# A nanobody on the helical face of a bacterial coiled-coil protein

The surface this nanobody covered was formed by helices from the two ends of a coiled coil domain-containing protein from a Gammaproteobacteria bacterium, together with its N-terminal loop. Hydrophobic side chains lay there among many charged ones, most of them acidic.

Target sequence: MSDDKTTLEELIEALSRERDELRVQLQLAKQEMRDKWEPLEDKWGSVESRMRSLGDVTSDAGKEVLAASKVLLDEIGDAYKDIWKEIRRS

Starting nanobody, 126 residues: EVQLVESGGGLVQPGGSLRLSCAASGRTFSLISMAWFRQAPGQEREFVAGINGDGSSTLYADSVRGRFTNSRDNSKNTLYLQMNSLRAEDTAVYYCAALDVIFIILLRRPDKIDYWGQGTLVTVSS

In silico complex, binder last:
């Protein structure tokens, strides 16, 4: 495995573009979908905060930050999939 | 439902190149994200490359970055993997995978994939 921080930054960039694309779709969606969206913005804030405080990525503390950030990104991704599929169904 | 059919596998010498294709049917192709996975004997399927619905974003496993190029032609409903500088450890059955969203982030997780192809064998041998 190469640099875990670099890999995480690539996932954050990818997910950020997905966030922007989904936000456009939400303009036409029911309020229920927008309500599901709002808590995910808090999770983004958490990812940004953890990445801003990231120090030595090989340390135990750095590894914990990377792991927690990956969990949050996975949760956001799962939620984006659910929102997208619901918008497409309606 | 999406159906995926891989082609282009074969035997190649180390340092050689192959181009894999995956023909997709059953849905509007630009509305699905696509990935390549591979599986060597006795191992679990591993992510190789992913691409979002319009092809504007790609992700690669560290082991293939710089050597493999993932692309898609939405007018032909086809996903491609250009594999250069092949090594013995690239020997595997390669699977086309699809996720029923345009997003790329979940493509790395085989448990989240909606559709799988049947696979095409790539053998890298001197």
């Amino acid at each position: 495995m190469s640099d875990d921080k670099t890999t995480l930054e690539e996932l954050i960039e990818a997910l950020s573009r997905e966030r922007d694309e989904l936000r456009v779709q939400l303009q036409l969606a029911k309020q229920e979908m927008r309500d599901k969206w709002e808590p995910l913005e808090d999770k983004w804030g958490s990812v940004e905060s953890r990445m801003r405080s990231l120090g030595d990525v090989t340390s135990d503390a750095g590894k914990e930050v990377l792991a927690a950030s990956k969990v949050l990104l996975d949760e956001i991704g799962d939620a984006y999939k659910d929102i997208w599929k619901e918008i497409r169904r309606s | 439902e999406v159906q995926l059919v891989e082609s282009g596998g074969g035997l190649v010498q180390p340092g050689g190149s192959l181009r894999l294709s995956c023909a997709a049917s059953g849905r509007t192709f630009s509305l699905i994200s696509m990935a390549w996975f591979r599986q060597a004997p006795g191992q679990e399927r591993e992510f190789v490359a992913g691409i979002n619905g319009d092809g504007s974003s790609t992700l690669y496993a560290d082991s293939v970055r710089g050597r493999f190029t993932n692309s898609r032609d939405n007018s032909k409903n086809t996903l491609y993997l250009q594999m250069n500088s092949l090594r013995a450890e690239d020997t595997a059955v390669y699977y086309c995978a699809a996720l029923d969203v345009i997003f790329i982030i979940l493509l790395r997780r085989p448990d989240k994939i909606d559709y799988w192809g049947q696979g095409t064998l790539v053998t890298v041998s001197s």

Numbering runs sequentially along each chain and follows no antibody scheme. All structures and outcomes here were computed, and no affinity was measured. Each round mutated the working design, the best one up to that point.

## The CDR1 and CDR3 loops

Round 1 changed R to Q at position 27, in CDR1, and the starting design was predicted to remain the better binder. The mutation removed a positive charge, but neither version docked convincingly, so no contact could explain the loss.

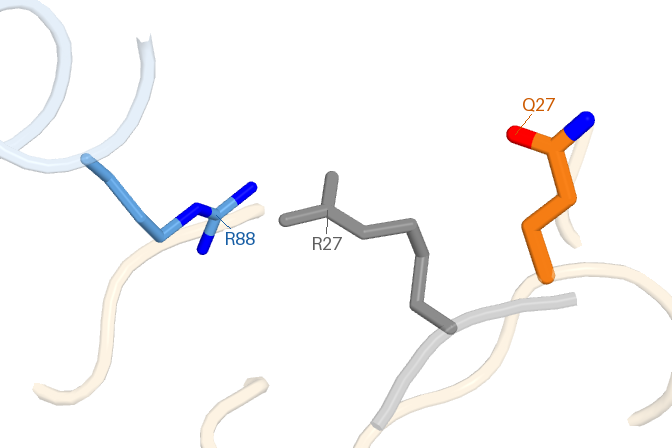
R to Q at position 27 with target R88; in the close-ups the old side chain is gray, the new one orange and the target's residues blue. These views use one predicted model apiece and draw its polar contacts as dashes; a bond that most other predictions lack is treated as absent in the text.

Round 2 combined F to D at position 103 with I to L at position 105, both in CDR3, and the variant was expected to bind less avidly. Trading a ring for a carboxylate may have suited an acidic target poorly, but the pose stayed uncertain and the mutations were not separated.

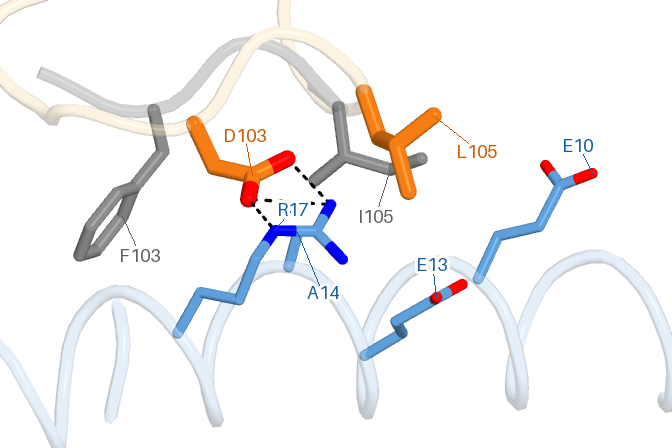
F to D at 103 and I to L at 105, with the old binder laid onto the new pose, and target E10, E13, A14 and R17.

Round 3 changed R to M at position 109, also in CDR3, and by prediction it probably bound worse than the working design. Again a positive charge was removed, and again there was no reliable pose to interpret.

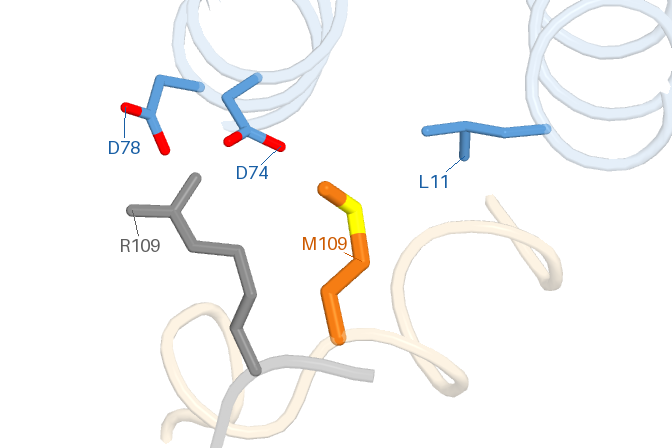
R to M at position 109, with target L11, D74 and D78.

Round 4 changed R to E at position 27, and the computed effect on binding was negative. Docking remained unresolved. Both substitutions here gave up arginine's charge, which hinted at a general attraction to the acidic target.

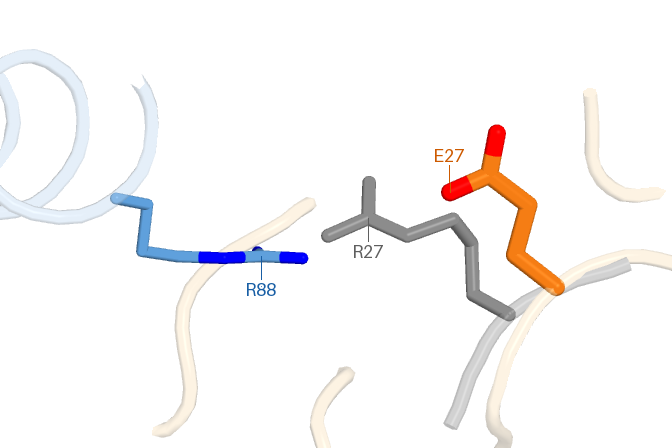
R to E at position 27, with target R88.

## CDR3 along the helices

Round 5 paired V to Y at position 101 with R to K at position 109, and the predicted result was a gain over the working design. A credible pose appeared, with the binder's Y101 resting on target K81 and W84 and its K109 forming a salt bridge with target D74. An aromatic ring suits both a tryptophan and the aliphatic stem of a lysine, while K109 preserved the positive charge. The individual contributions were not resolved, and both mutations were carried forward.

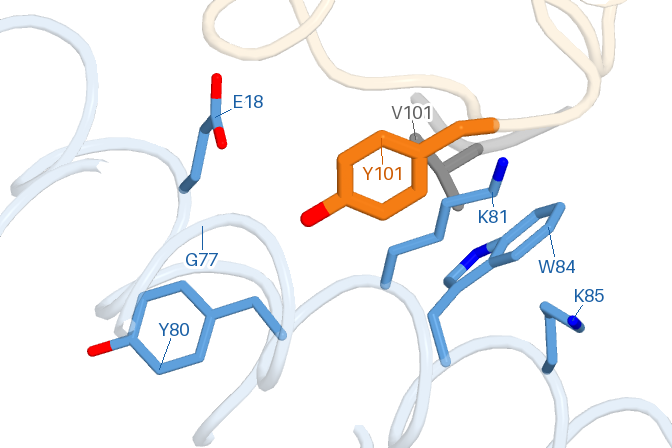
V to Y at position 101, with target E18, G77, Y80, K81, W84 and K85.

Round 6 changed I to F at position 105, which boosted predicted binding greatly. The isoleucine had lain against target L11, L15 and E18, with a backbone hydrogen bond to E18. The phenylalanine kept L11 and L15 and reached L73, D74 and G77 on the other helix, presumably using the room left by that glycine to span the groove. The binder's Y101 also gained a hydrogen bond to E18, and its D62 met target S2. This became the working design.

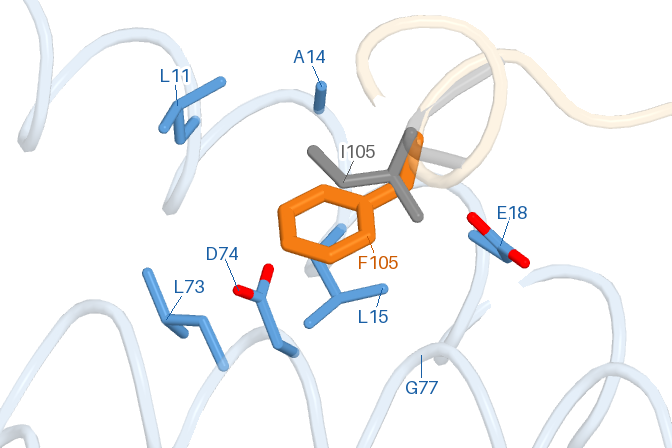
I to F at position 105, with target L11, A14, L15, E18, L73, D74 and G77.

## CDR2 and the length of CDR3

Round 7 combined L to W at position 59, in CDR2, with D to T at position 114, in CDR3, and the working design was predicted to remain by far the better binder. The original residues had only grazed target L11 and K81, respectively, yet the variant no longer docked reliably. Tryptophan may have crowded the interface, or the aspartate may have supported the loop; the pair could not distinguish these.

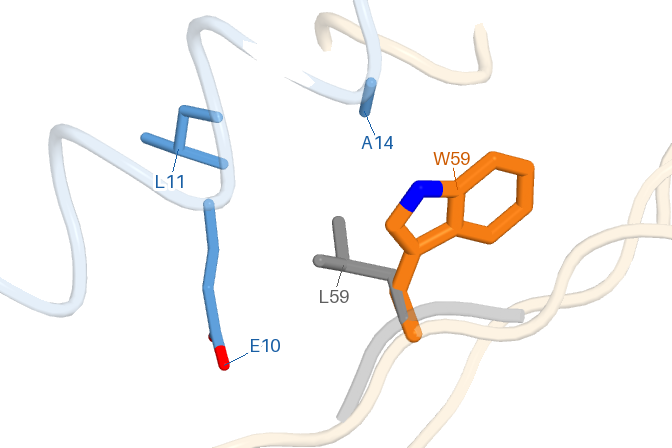
L to W at position 59, with the variant laid onto the earlier design's pose, and target E10, L11 and A14.

Round 8 changed I to F at position 104, and the variant was expected to bind far less avidly. The ring sat on target A14, as the isoleucine had, and the residue added a backbone hydrogen bond to E18. Neighboring CDR3 residues gained packing on target E21, L22 and W84, while the binder's D62 drew away from S2, T7 and E10. The contacts did not clearly account for so large a loss, though the bulky ring may have altered how the binder was seated.

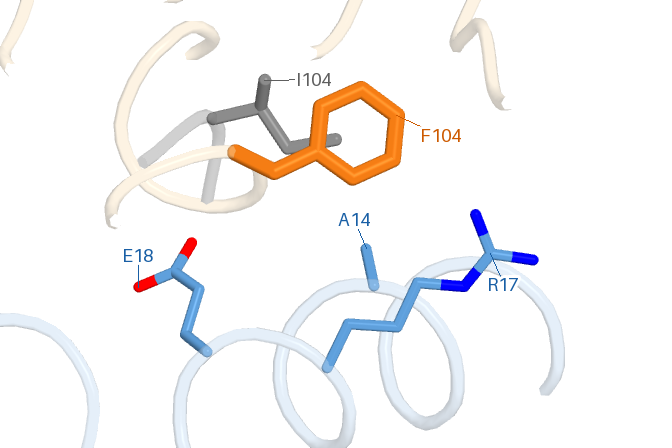
I to F at position 104, with target A14, R17 and E18.

Round 9 paired I to G at position 102 with F to I at position 105, and in the model it probably bound much worse. The binder's I102 had covered target W84 and its F105 had spanned the groove; without them no dependable pose remained. The reversion undid the mutation of round 6, and glycine probably added to the damage by removing a side chain and loosening the loop.

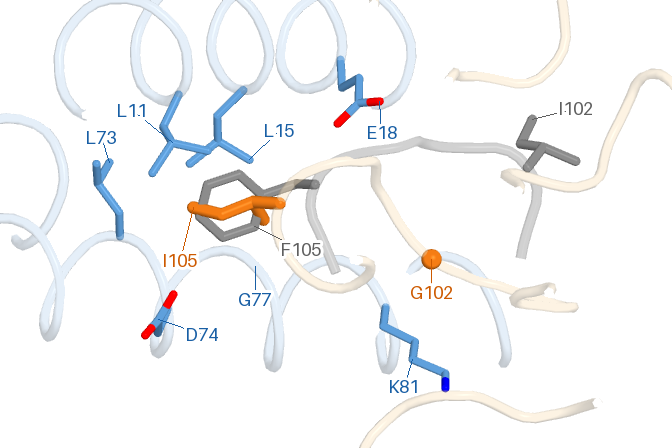
F to I at 105 and I to G at 102, with target L11, L15, E18, L73, D74, G77 and K81.

Round 10 changed S to Y at position 57, in CDR2, and the computed effect on binding was roughly neutral. Serine had brushed target R17, whereas tyrosine lay against both A14 and R17. Extra packing at this edge apparently added little, and the serine stayed.

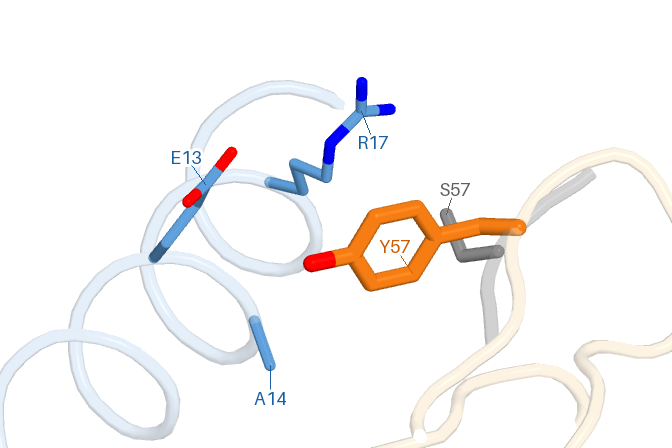
S to Y at position 57, with target E13, A14 and R17.

Round 11 combined G to S at position 53, in CDR2, with I to L at position 104, and the predicted result was a gain. Position 53 had no persistent target contact either way. At 104, packing on target A14 gave way to a backbone hydrogen bond with E18, while the binder's Y101 lost its bond to E18, F105 left D74 and D62 left S2. The phenylalanine of round 8 had made the same backbone bond, so that alone was no explanation. A better loop conformation was possible, but neither mutation could be credited separately. Both entered the working design.

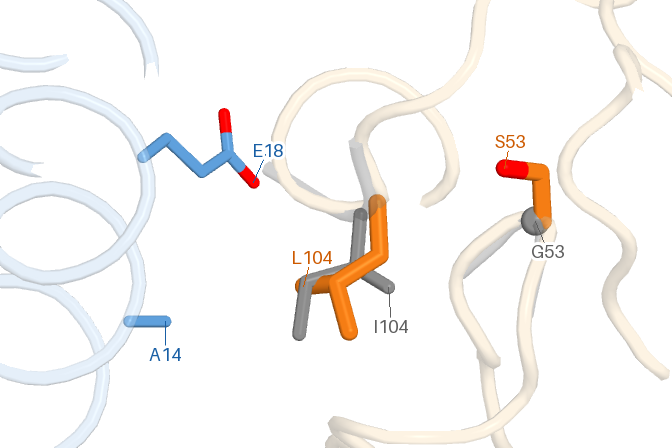
I to L at 104 and G to S at 53, with target A14 and E18.

## The groove and the W84 patch

Round 12 paired T to E at position 58, in CDR2, with F to T at position 105, and this reduced predicted binding. The binder's E58 merely skimmed target R17, where threonine had made no lasting contact. T105 stayed on L11 and L15, packed against A14 and E18 and added a hydrogen bond to E18, but no longer reached L73 or G77. The binder's R108 also came close to the like-charged target K70. Losing the span across the groove was a plausible cause, although not an isolated one.

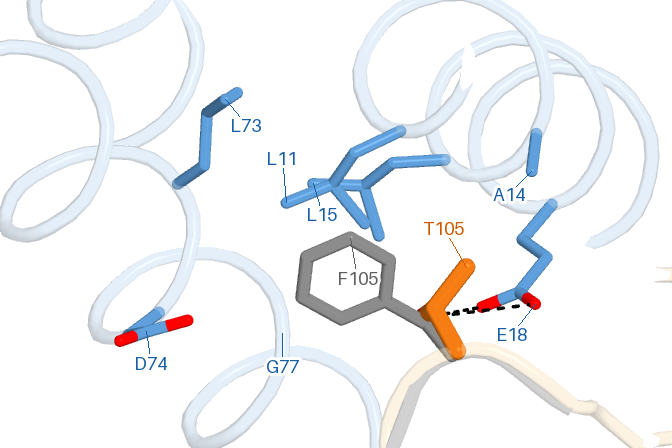
F to T at position 105, with target L11, A14, L15, E18, L73, D74 and G77.

Round 13 changed L to N at position 99, at the base of CDR3, and the working design was predicted to outperform it by a wide margin. Leucine had only lightly touched target K81, and asparagine made no stable contact. So small a change at the interface suggested that the leucine mainly supported the loop from within.

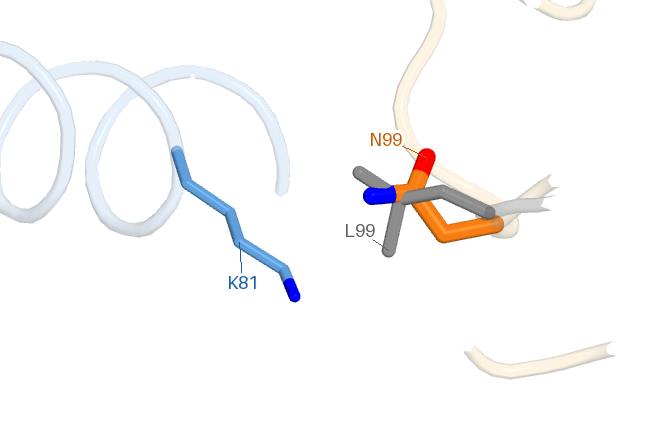
L to N at position 99, with target K81.

Round 14 changed Y to F at position 101, and the variant was expected to bind about as avidly as the working design. The hydrogen bond to the backbone of target K81 disappeared, but the ring still lay on K81 and W84 and now met Y80. The binder's D100 also gained a salt bridge and a backbone hydrogen bond with target K85. The hydroxyl seemed dispensable, or its loss was compensated. Tyrosine was retained.

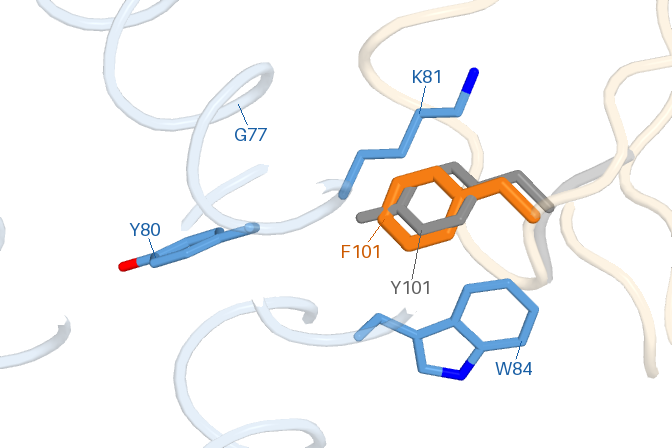
Y to F at position 101, with target G77, Y80, K81 and W84.

Round 15 changed Y to V at position 101, and by prediction it probably bound far worse. Valine touched target K81, W84 and K85 without the hydrogen bond, and the pose shifted, bringing the binder's F103 onto L22 and W84. Since phenylalanine had been tolerated, the ring appeared to be what held this end of the loop in place.

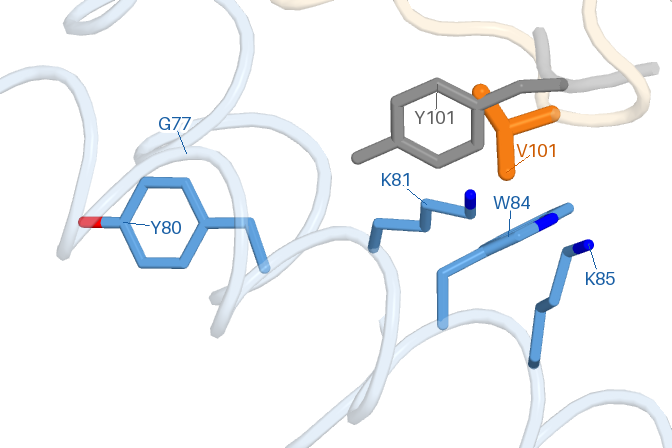
Y to V at position 101, with target G77, Y80, K81, W84 and K85.

Round 16 combined L to N at position 99 with F to S at position 105, and the computed effect was strongly negative. No trustworthy pose survived. N99 had already been costly alone, and a small polar serine presumably could not replace the ring between target L11, L15, L73 and G77.

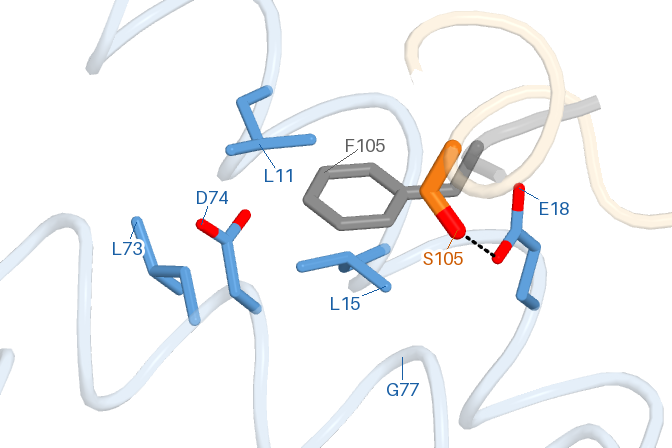
F to S at position 105, with target L11, L15, E18, L73, D74 and G77.

## The acidic rim

Round 17 paired I to M at position 102 with R to F at position 108, and the predicted result was a large loss. Methionine still covered target W84 and phenylalanine still touched L11, but the arginine's salt bridges to D4 and D74 were gone. So were the backbone hydrogen bonds from the binder's L104 and F105 to E18, while Y101 switched its hydrogen bond from K81 to E18. The missing charge was the likelier cause, though the methionine could not be excluded.

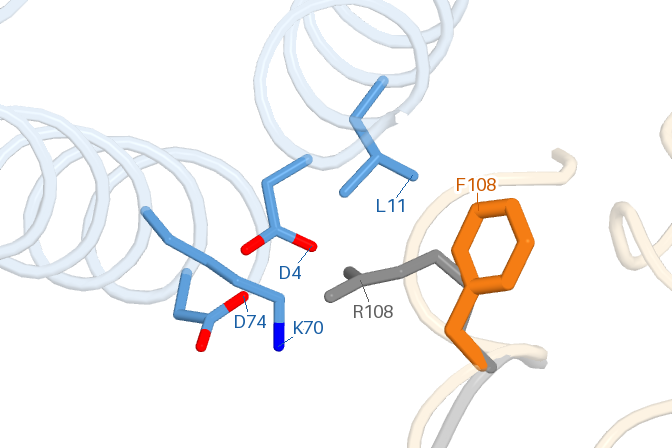
R to F at position 108, with target D4, L11, K70 and D74.

## What the target wants

The best design overall came from round 11 and carried G to S at 53, V to Y at 101, I to L at 104, I to F at 105 and R to K at 109. It was predicted to bind far better than the start, with a confidently modelled interface.

Final sequence: EVQLVESGGGLVQPGGSLRLSCAASGRTFSLISMAWFRQAPGQEREFVAGINSDGSSTLYADSVRGRFTNSRDNSKNTLYLQMNSLRAEDTAVYYCAALDYIFLFLLRKPDKIDYWGQGTLVTVSS

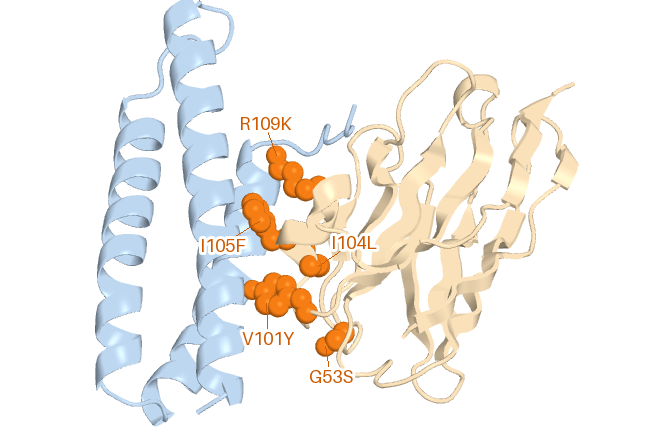
The whole final complex, with the target pale blue, the binder pale orange and the side chains that differ from the start as orange spheres.

The predictions favored a hydrophobic CDR3 anchored by aromatic rings: phenylalanine at 105, spanning target L11, L15, L73 and G77, and tyrosine or phenylalanine at 101, against K81 and W84. Around these, the binder's I102 covered W84, F103 lay on E18 and E21, and L106 lay on G77, D78 and K81, while the backbone at 104 and 105 bonded to E18.

Positive side chains appeared to suit the acidic rim, with the binder's R108 pairing with D4 and D74, K109 with D74 and K112 with D78. Outside CDR3, its S57 bonded to target R17 and its framework met the N-terminal loop, with R65 pairing with E10.

The predictions argued against smaller side chains at 101 or 105, a ring at 104 and asparagine in place of L99. More tentatively, they disfavored removing the positive charge at 27, 108 or 109.